The target is the eukaryotic large ribosomal subunit protein uL6.

Target sequence: MKTIKSNQTVKAPEGVELRVKSRRVTVKGPRGTLHREFKHLAVDIRQISKREIIVEKWFGIRKELAAVRTVCSHVENMIKGVTMGYKYKMRSVYAHFPINVVISESNSMVEIRNFLGEKFTRRVRMLKGVSCVASKVKDEFILEGNDIELVSRSAALIQQSTTVKNKDIRKFLDGVYVSEKGHVVEELQ

Starting minibinder sequence: PNRIIRLLIRARRAKTPREFERILRKVLRETGDKLLIRNIIRNYFKRWLRRNPSMRRIVRRLLP

In silico complex, binder last:
């Protein structure tokens, strides 16, 4: 017989409220509110209390049982986002031409200049809720936000903007990369 | 930063898995930035690692 029931609960810390309606999860915390829908996953999501939900699947196959864990992980990431936030450090790496990174438009635009000596300026707009901040460390800047998916995607867009197409990539590894993933506020419990 | 790039270019040109591992360990020792090195490697070495399973296994072990 297949697994009769697979379930996992997610419990939020004090100050965080969880709400579930029809596989849409809302997480409200000190830093703000996040919403996410899990309608593409064949699992049941139920409210246990203001701070606790249960994700379950009855008589599930392996793919469906893995989806239970996946939803729980996403909700946990949302909880961390509204409590501690997400902070990604980006590092400029170059062999010869220093990469000049300029932050503009009220911390919403990353401009990349002098990449491989080019006169063209690469401009990457941060996704909603993601801000870019200058760092005291040379050749580094920081992306911050509450939604890990948007922070991560914004970082990926920046990294992809420095893709080398007209040169032998075996000789040119220059670019802007994520060097550290962390939180805006570190809180140990 | 250009020393990290130089060492990674040397690693890319390694002829044996032993030489590749030696150079990669040197990069990691000198920089301490595992995530940065992993991201550079994933961006530029993907096709080469697919064709070189022994090197790919080394990357998975040192940069999980």
């Amino acid at each position: 017989m297949k697994t009769i029931k697979s379930n996992q609960t997610v419990k939020a810390p004090e100050g965080v409220e969880l709400r579930v309606k029809s596989r849409r999860v809302t997480v409200k915390g000190p830093r703000g509110t996040l919403h996410r829908e899990f309608k593409h996953l064949a699992v049941d999501i139920r409210q246990i209390s203001k701070r606790e939900i249960i994700v379950e699947k009855w008589f599930g196959i392996r793919k469906e049982l893995a989806a239970v864990r996946t939803v729980c992980s996403h909700v946990e990431n949302m909880i961390k986002g509204v409590t501690m936030g997400y902070k990604y450090k980006m590092r400029s790496v170059y062999a010869h031409f220093p990469i000049n990174v300029v932050i503009s438009e009220s911390n919403s635009m990353v401009e990349i200049r002098n990449f491989l000596g080019e006169k063209f300026t690469r401009r990457v707009r941060m996704l909603k809720g993601v801000s870019c901040v200058a760092s005291k460390v040379k050749d580094e800047f920081i992306l911050e936000g509450n939604d890990i998916e948007l922070v991560s995607r914004s970082a990926a867009l920046i990294q992809q903007s420095t893709t080398v197409k007209n040169k032998d990539i075996r000789k040119f590894l220059d670019g802007v990369y994520v060097s550290e993933k962390g939180h805006v506020v570190e809180e140990l419990q | 930063p250009n020393r990290i790039i130089r060492l990674l270019i040397r690693a890319r040109r390694a002829k044996t898995p032993r030489e590749f591992e030696r150079i990669l360990r040197k990069v990691l020792r000198e920089t301490g930035d595992k995530l940065l090195i992993r991201n550079i490697i994933r961006n530029y070495f993907k096709r080469w690692l697919r064709r070189n399973p022994s090197m790919r296994r080394i990357v998975r072990r040192l940069l999980p």

All structures and binding outcomes here are predicted, not measured.

## Variant 1: P1Y

Problem. The binder's N-terminal Pro1 rests against target Tyr94. Does P1Y help or harm predicted binding?

Solution. It harms it, so the starting sequence remains the working design. The variant cannot be placed reliably on the target; a bulky ring may fit poorly here.

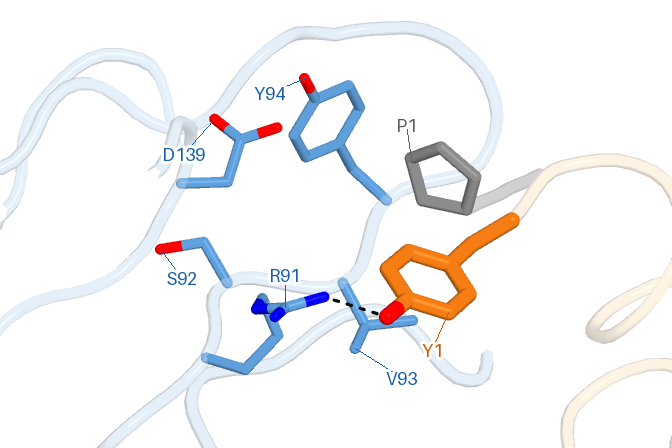
P1Y near target Val93 and Tyr94, with the old side chain gray, the new one orange and target residues blue. Throughout, dashed lines are the polar contacts of just the one model drawn; the text goes by what most predictions agree on, which may be fewer bonds.

## Variant 2: I40L

Problem. Ile40, in binder helix 3, contacts target Val93, Leu173 and Tyr177. True or false: I40L is expected to favor binding.

Solution. False; it is expected to disfavor binding strongly, and Ile40 stays. No dependable binding arrangement emerges. Leucine is similarly hydrophobic but branches differently, suggesting that this patch is sensitive to shape.

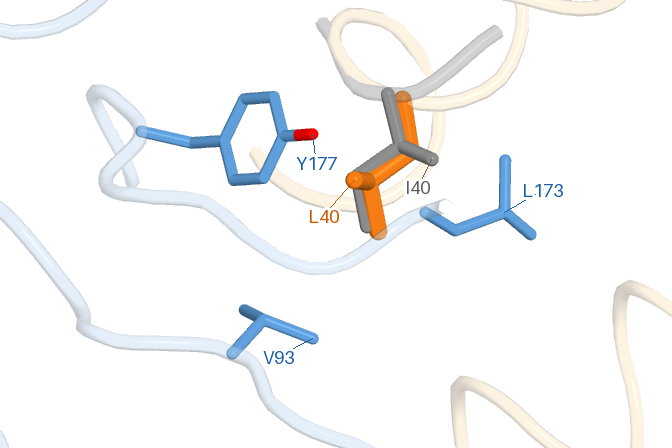
I40L beside target Val93, Leu173 and Tyr177.

## Variant 3: L35K

Problem. Leu35, in binder helix 3, lies along the target strand from Val178 to Lys181. What is the predicted outcome of L35K?

Solution. A large reduction in binding, so Leu35 stays. The binder's position becomes uncertain. Lysine probably sacrifices nonpolar packing and may be repelled by target Lys181.

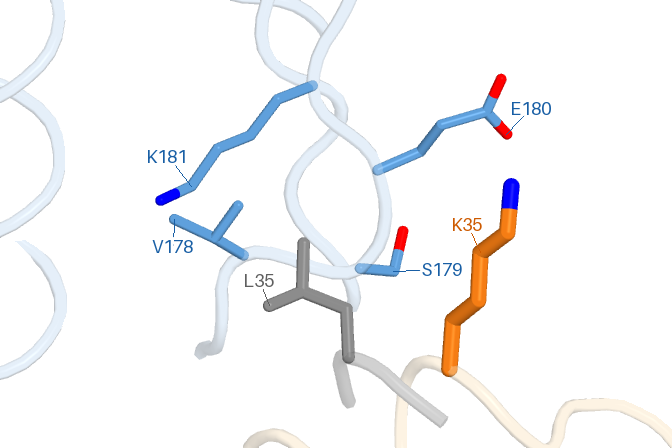
L35K beside target Val178, Ser179, Glu180 and Lys181.

## Variant 4: I5E, L8Y, F45G

Problem. Ile5, in binder helix 1, touches target Val93, Tyr94, Ala95, Leu173 and Asp174. Binder Leu8 (helix 1) and Phe45 (helix 3) also meet that leucine. Is the I5E, L8Y, F45G variant predicted to bind more strongly?

Solution. No, it is predicted to bind far more weakly, without a reliable placement, and is dropped. Burying a charge, crowding position 8 or removing an aromatic ring could each disrupt this hydrophobic cluster; their effects cannot be separated.

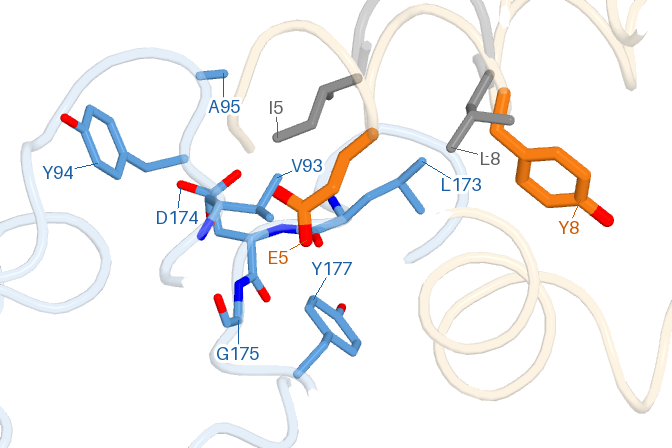
I5E and L8Y, laid onto the earlier design's pose, near target Val93, Tyr94 and Leu173.

## Variant 5: P1S

Problem. Binder Pro1 still leans on target Tyr94. Does P1S help or harm modelled binding?

Solution. It helps, and P1S enters the working design. Ser1 hydrogen-bonds to the backbone of target Tyr94. A small polar residue seems able to approach this loop where tyrosine fits badly.

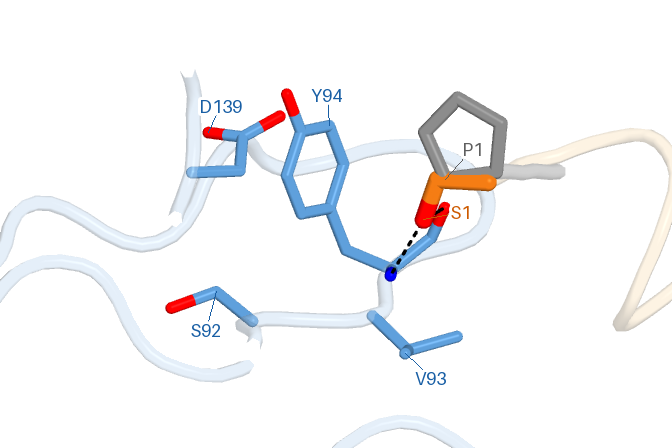
P1S near target Ser92, Val93 and Tyr94.

## Variant 6: N43R

Problem. Asn43, in binder helix 3, hydrogen-bonds to target Thr163 and contacts Tyr177. True or false: relative to the working design, N43R would favor binding.

Solution. False; predicted binding is about the same, and Asn43 stays. Arginine retains both contacts and adds hydrogen bonds to target Thr162 and the backbones of Gln159 and Thr162. The cost of immobilizing and desolvating a long side chain may cancel the gain.

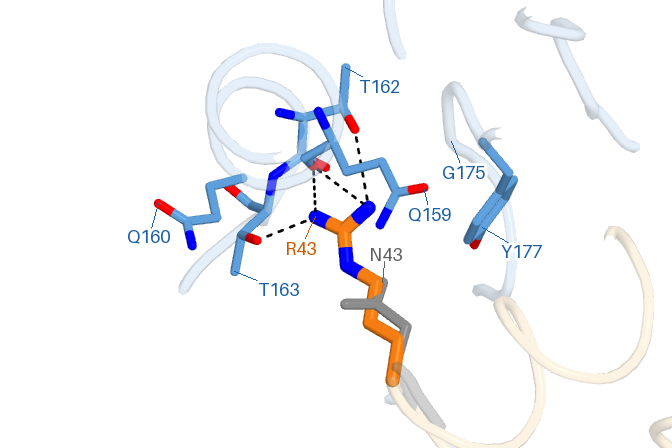
N43R among target Gln159, Thr162, Thr163 and Tyr177.

## Variant 7: D33S

Problem. Asp33, in a binder loop, currently only grazes target Arg91 and Ser179. What does D33S do to computed binding?

Solution. It causes no meaningful shift and is not kept. Ser33 hydrogen-bonds to the backbone of target Ser179, while binder Ile40 loses touch with target Leu173. These small changes may balance.

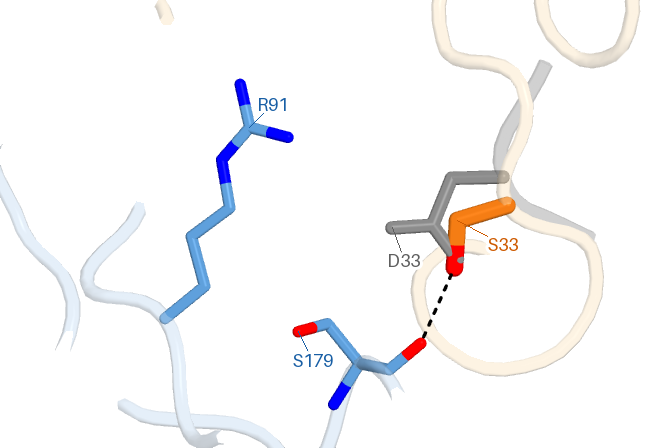
D33S near target Arg91 and Ser179.

## Variant 8: T31A

Problem. Thr31, in binder helix 2, makes no lasting target contact. Is the T31A variant predicted to bind more strongly?

Solution. No, the prediction is weaker binding, so Thr31 stays. Ala31 does not engage the target either. Elsewhere, binder Tyr44 gains contact with target Val164, and binder Asn43 loses its hydrogen bond to target Thr163. The contacts do not clearly explain the decline, which may be indirect.

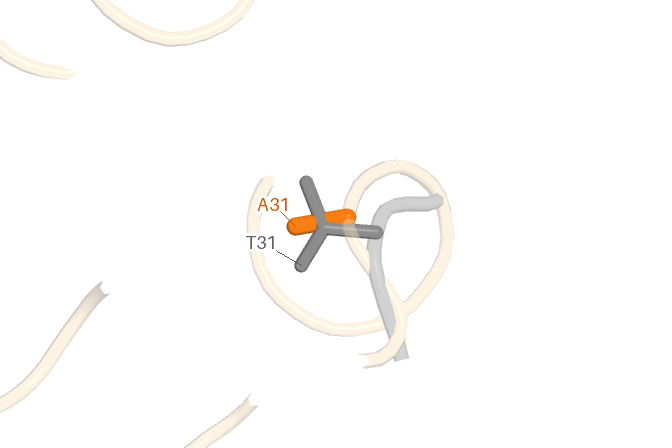
T31A, with no target residue close enough to draw.

## Variant 9: I9E, L35S, F45V

Problem. Binder Ile9, in helix 1, touches target Lys171 and Leu173. Binder Leu35 covers target Val178 through Lys181, and binder Phe45 meets target Leu173. Do I9E, L35S and F45V together help or harm?

Solution. They greatly harm predicted binding and are dropped. No trustworthy complex emerges. Lost hydrophobic packing is the likely cause, though no single edit can be blamed.

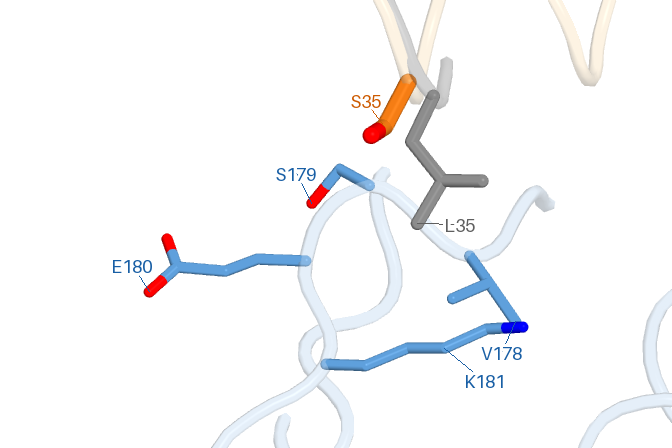
L35S beside target Val178 through Lys181.

## Variant 10: I9R

Problem. Binder Ile9 sits against target Lys171 and Leu173. True or false: I9R would favor binding.

Solution. False; modelled binding is essentially unaffected, and the working design stands. Arg9 hydrogen-bonds to the backbone of target Lys171, and binder Tyr44 to that of target Phe172, while binder Asn43 loses its bond to target Thr163. The new polar contacts may simply offset the losses.

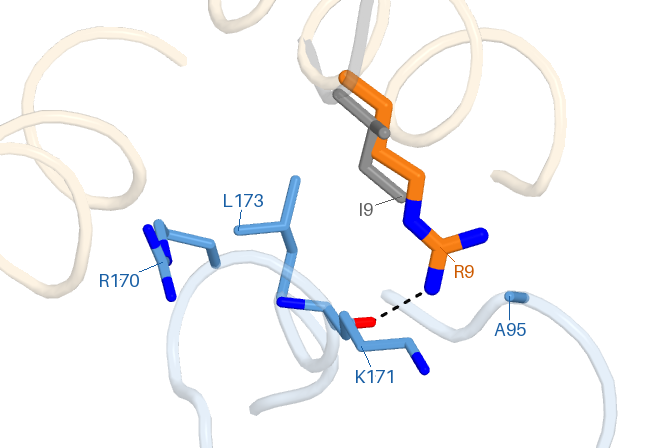
I9R near target Arg170, Lys171 and Leu173.

## Variant 11: R13E

Problem. Arg13, in binder helix 1, just brushes target Lys171. What is the predicted outcome of R13E?

Solution. No meaningful shift, so Arg13 stays. Glu13 makes no persistent target contact, though binder Tyr44 gains one with target Val164. The position is probably too peripheral for charge reversal to matter.

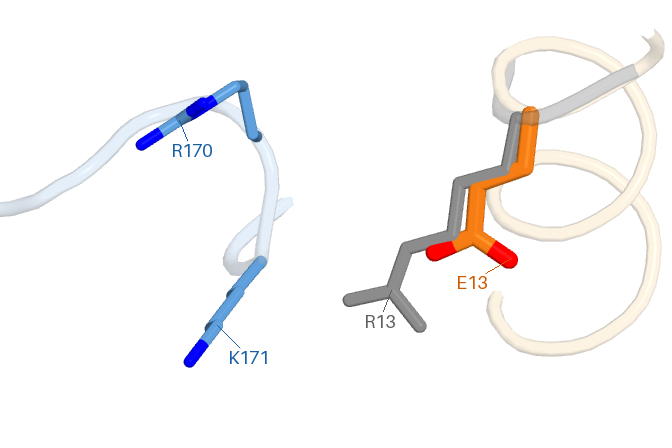
R13E near target Arg170 and Lys171.

## Variant 12: I9R, N43Q, Y44R

Problem. Binder Ile9 touches target Lys171 and Leu173, and binder Asn43 engages target Thr163 and Tyr177. Tyr44, in binder helix 3, contacts target Ile169 and Leu173 and hydrogen-bonds to the Asp174 backbone. Is the I9R, N43Q, Y44R variant predicted to bind more strongly?

Solution. Yes, the prediction is far stronger binding, and all three edits enter the working design. Arg44 keeps the target Leu173 contact and Asp174 backbone bond, adding hydrogen bonds to Tyr177 and to both the side chain and backbone of Thr162. Gln43 lies against target Gln159 and Tyr177 and bonds to the Gln159 backbone. Arg9 only skims the target, and binder Leu8 and Ile40 lose contact with target Leu173.

Arginine's reach and multiple hydrogen-bond donors may suit this polar site, with glutamine extending the network. Since I9R alone changes little, positions 43 and 44 are the likelier source of the gain, but neither edit is tested alone.

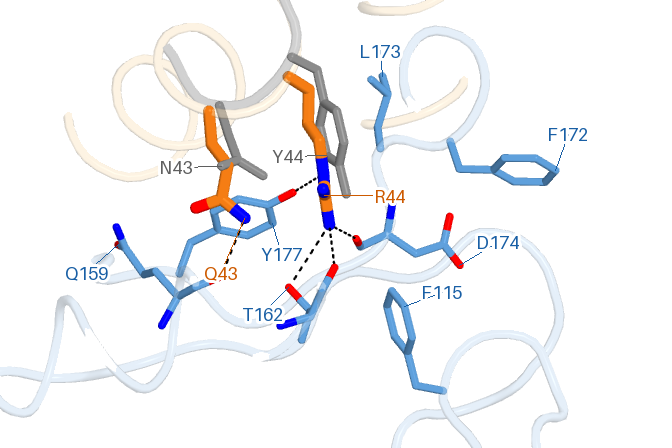
Y44R and N43Q among target Gln159, Thr162, Leu173, Asp174 and Tyr177.

## Variant 13: D33S, Q43R, L49F

Problem. Binder Asp33 now forms a salt bridge with target Arg91, and binder Gln43 engages target Gln159 and Tyr177. Leu49, in binder helix 3, has no stable target contact. Do D33S, Q43R and L49F help or harm predicted binding?

Solution. Neither, really, and none is kept. Ser33 trades the salt bridge for a backbone hydrogen bond to target Ser179. Arg43 preserves glutamine's contacts, touches target Gln160 and bonds to Thr163, while Phe49 stays uninvolved. Binder Leu8 and Leu35 regain target Leu173 and Val178, respectively, but binder Arg47 approaches target Arg170. That repulsion may offset the gains.

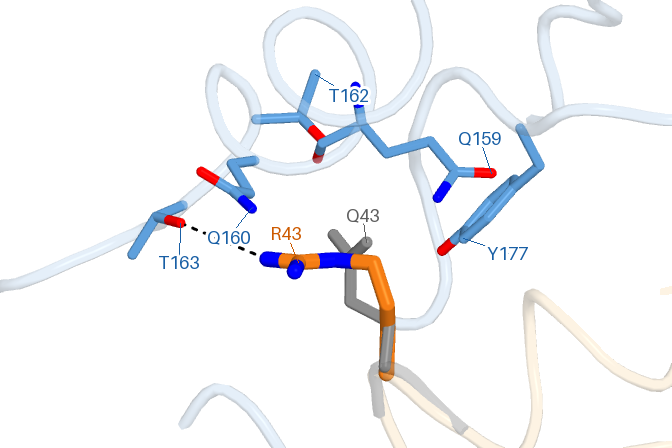
Q43R among target Gln159, Gln160, Thr163 and Tyr177.

## Variant 14: S1W, Q43V, R44Y

Problem. Binder Ser1 touches target Val93 and bonds to the Tyr94 backbone. Binder Gln43 and Arg44 supply hydrogen bonds to target Gln159, Thr162, Asp174 and Tyr177. True or false: S1W, Q43V and R44Y together would favor binding.

Solution. False; computed binding falls sharply, and the edits are dropped. The binder has no convincing placement. Tryptophan may crowd the terminus, and the other edits probably dismantle the polar network, but their individual shares are unknown.

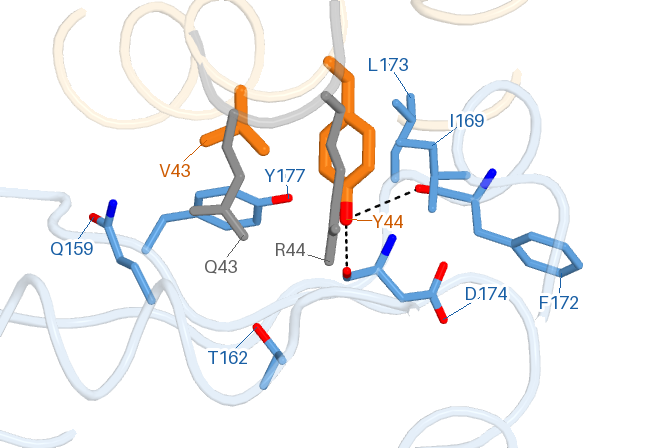
R44Y and Q43V near target Gln159, Thr162, Asp174 and Tyr177.

## Variant 15: D33S

Problem. With binder Asp33 salt-bridged to target Arg91, what is the predicted outcome of D33S alone?

Solution. No meaningful shift, so Asp33 stays. Ser33 again bonds to the backbone of target Ser179. Binder Asn2 gains a backbone-to-backbone hydrogen bond with target Tyr94, and binder Leu8 and Leu35 regain target Leu173 and Val178. The salt bridge appears replaceable.

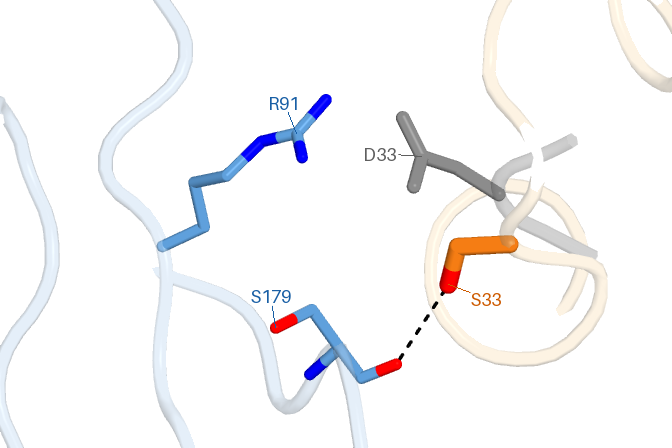
D33S beside target Arg91 and Ser179.

## Variant 16: R13A, D33S, R56A

Problem. Binder Asp33 pairs with target Arg91, while binder Arg13 and Arg56 (helix 4) lack lasting target contacts. Is the R13A, D33S, R56A variant predicted to bind more strongly?

Solution. No, predicted binding is comparable, and the working design stands. Ser33 bonds to the target Ser179 backbone, and binder Leu8 and Leu35 recover the same contacts as before. Neither alanine engages the target, and both arginines seem to contribute little.

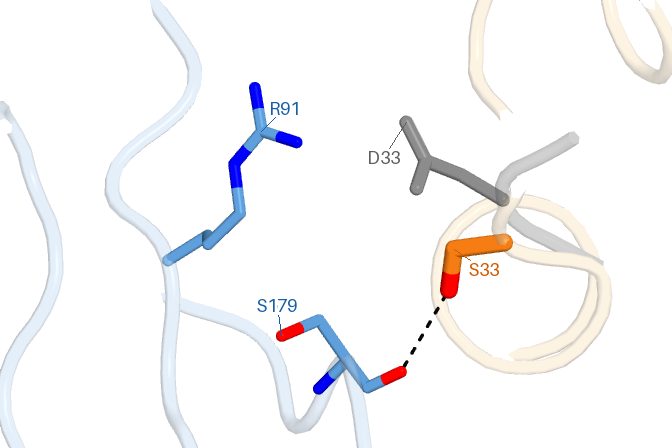
D33S with target Arg91 and Ser179.

## What the predictions favor

The best design is variant 12, carrying P1S, I9R, N43Q and Y44R. It is predicted to bind far better than the start, with a confidently modelled interface.

Final sequence: SNRIIRLLRRARRAKTPREFERILRKVLRETGDKLLIRNIIRQRFKRWLRRNPSMRRIVRRLLP

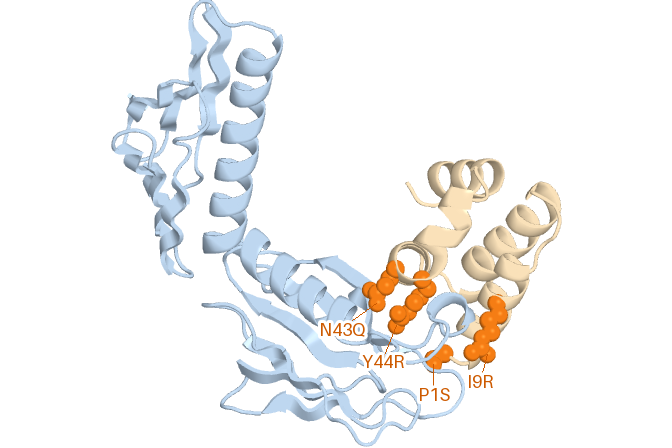
The final complex, with the target pale blue, the binder pale orange and side chains that differ from the start as orange spheres.

The predictions favor a well-fitted hydrophobic center. Binder Ile5, Leu36, Ile40 and Phe45 together cover target Val93, Leu173 and Tyr177, while binder Leu35 lies along target Ser179 to Lys181.

Around that center, they favor polar side chains that hydrogen-bond to the target's backbone: a small serine at binder position 1 for Tyr94, and glutamine and arginine together at 43 and 44 for Gln159, Thr162 and Asp174. Binder Arg12 and Asn39, never edited, make similar bonds to target Arg170 and Val178. Binder positions 9, 13 and 33 tolerate the single edits tried, and extra hydrogen bonds do not guarantee a predicted gain.

The predictions disfavor a bulky ring at binder position 1, alanine at 31, lysine at 35, combined edits that strip away hydrophobic packing, and even the conservative change to leucine at 40.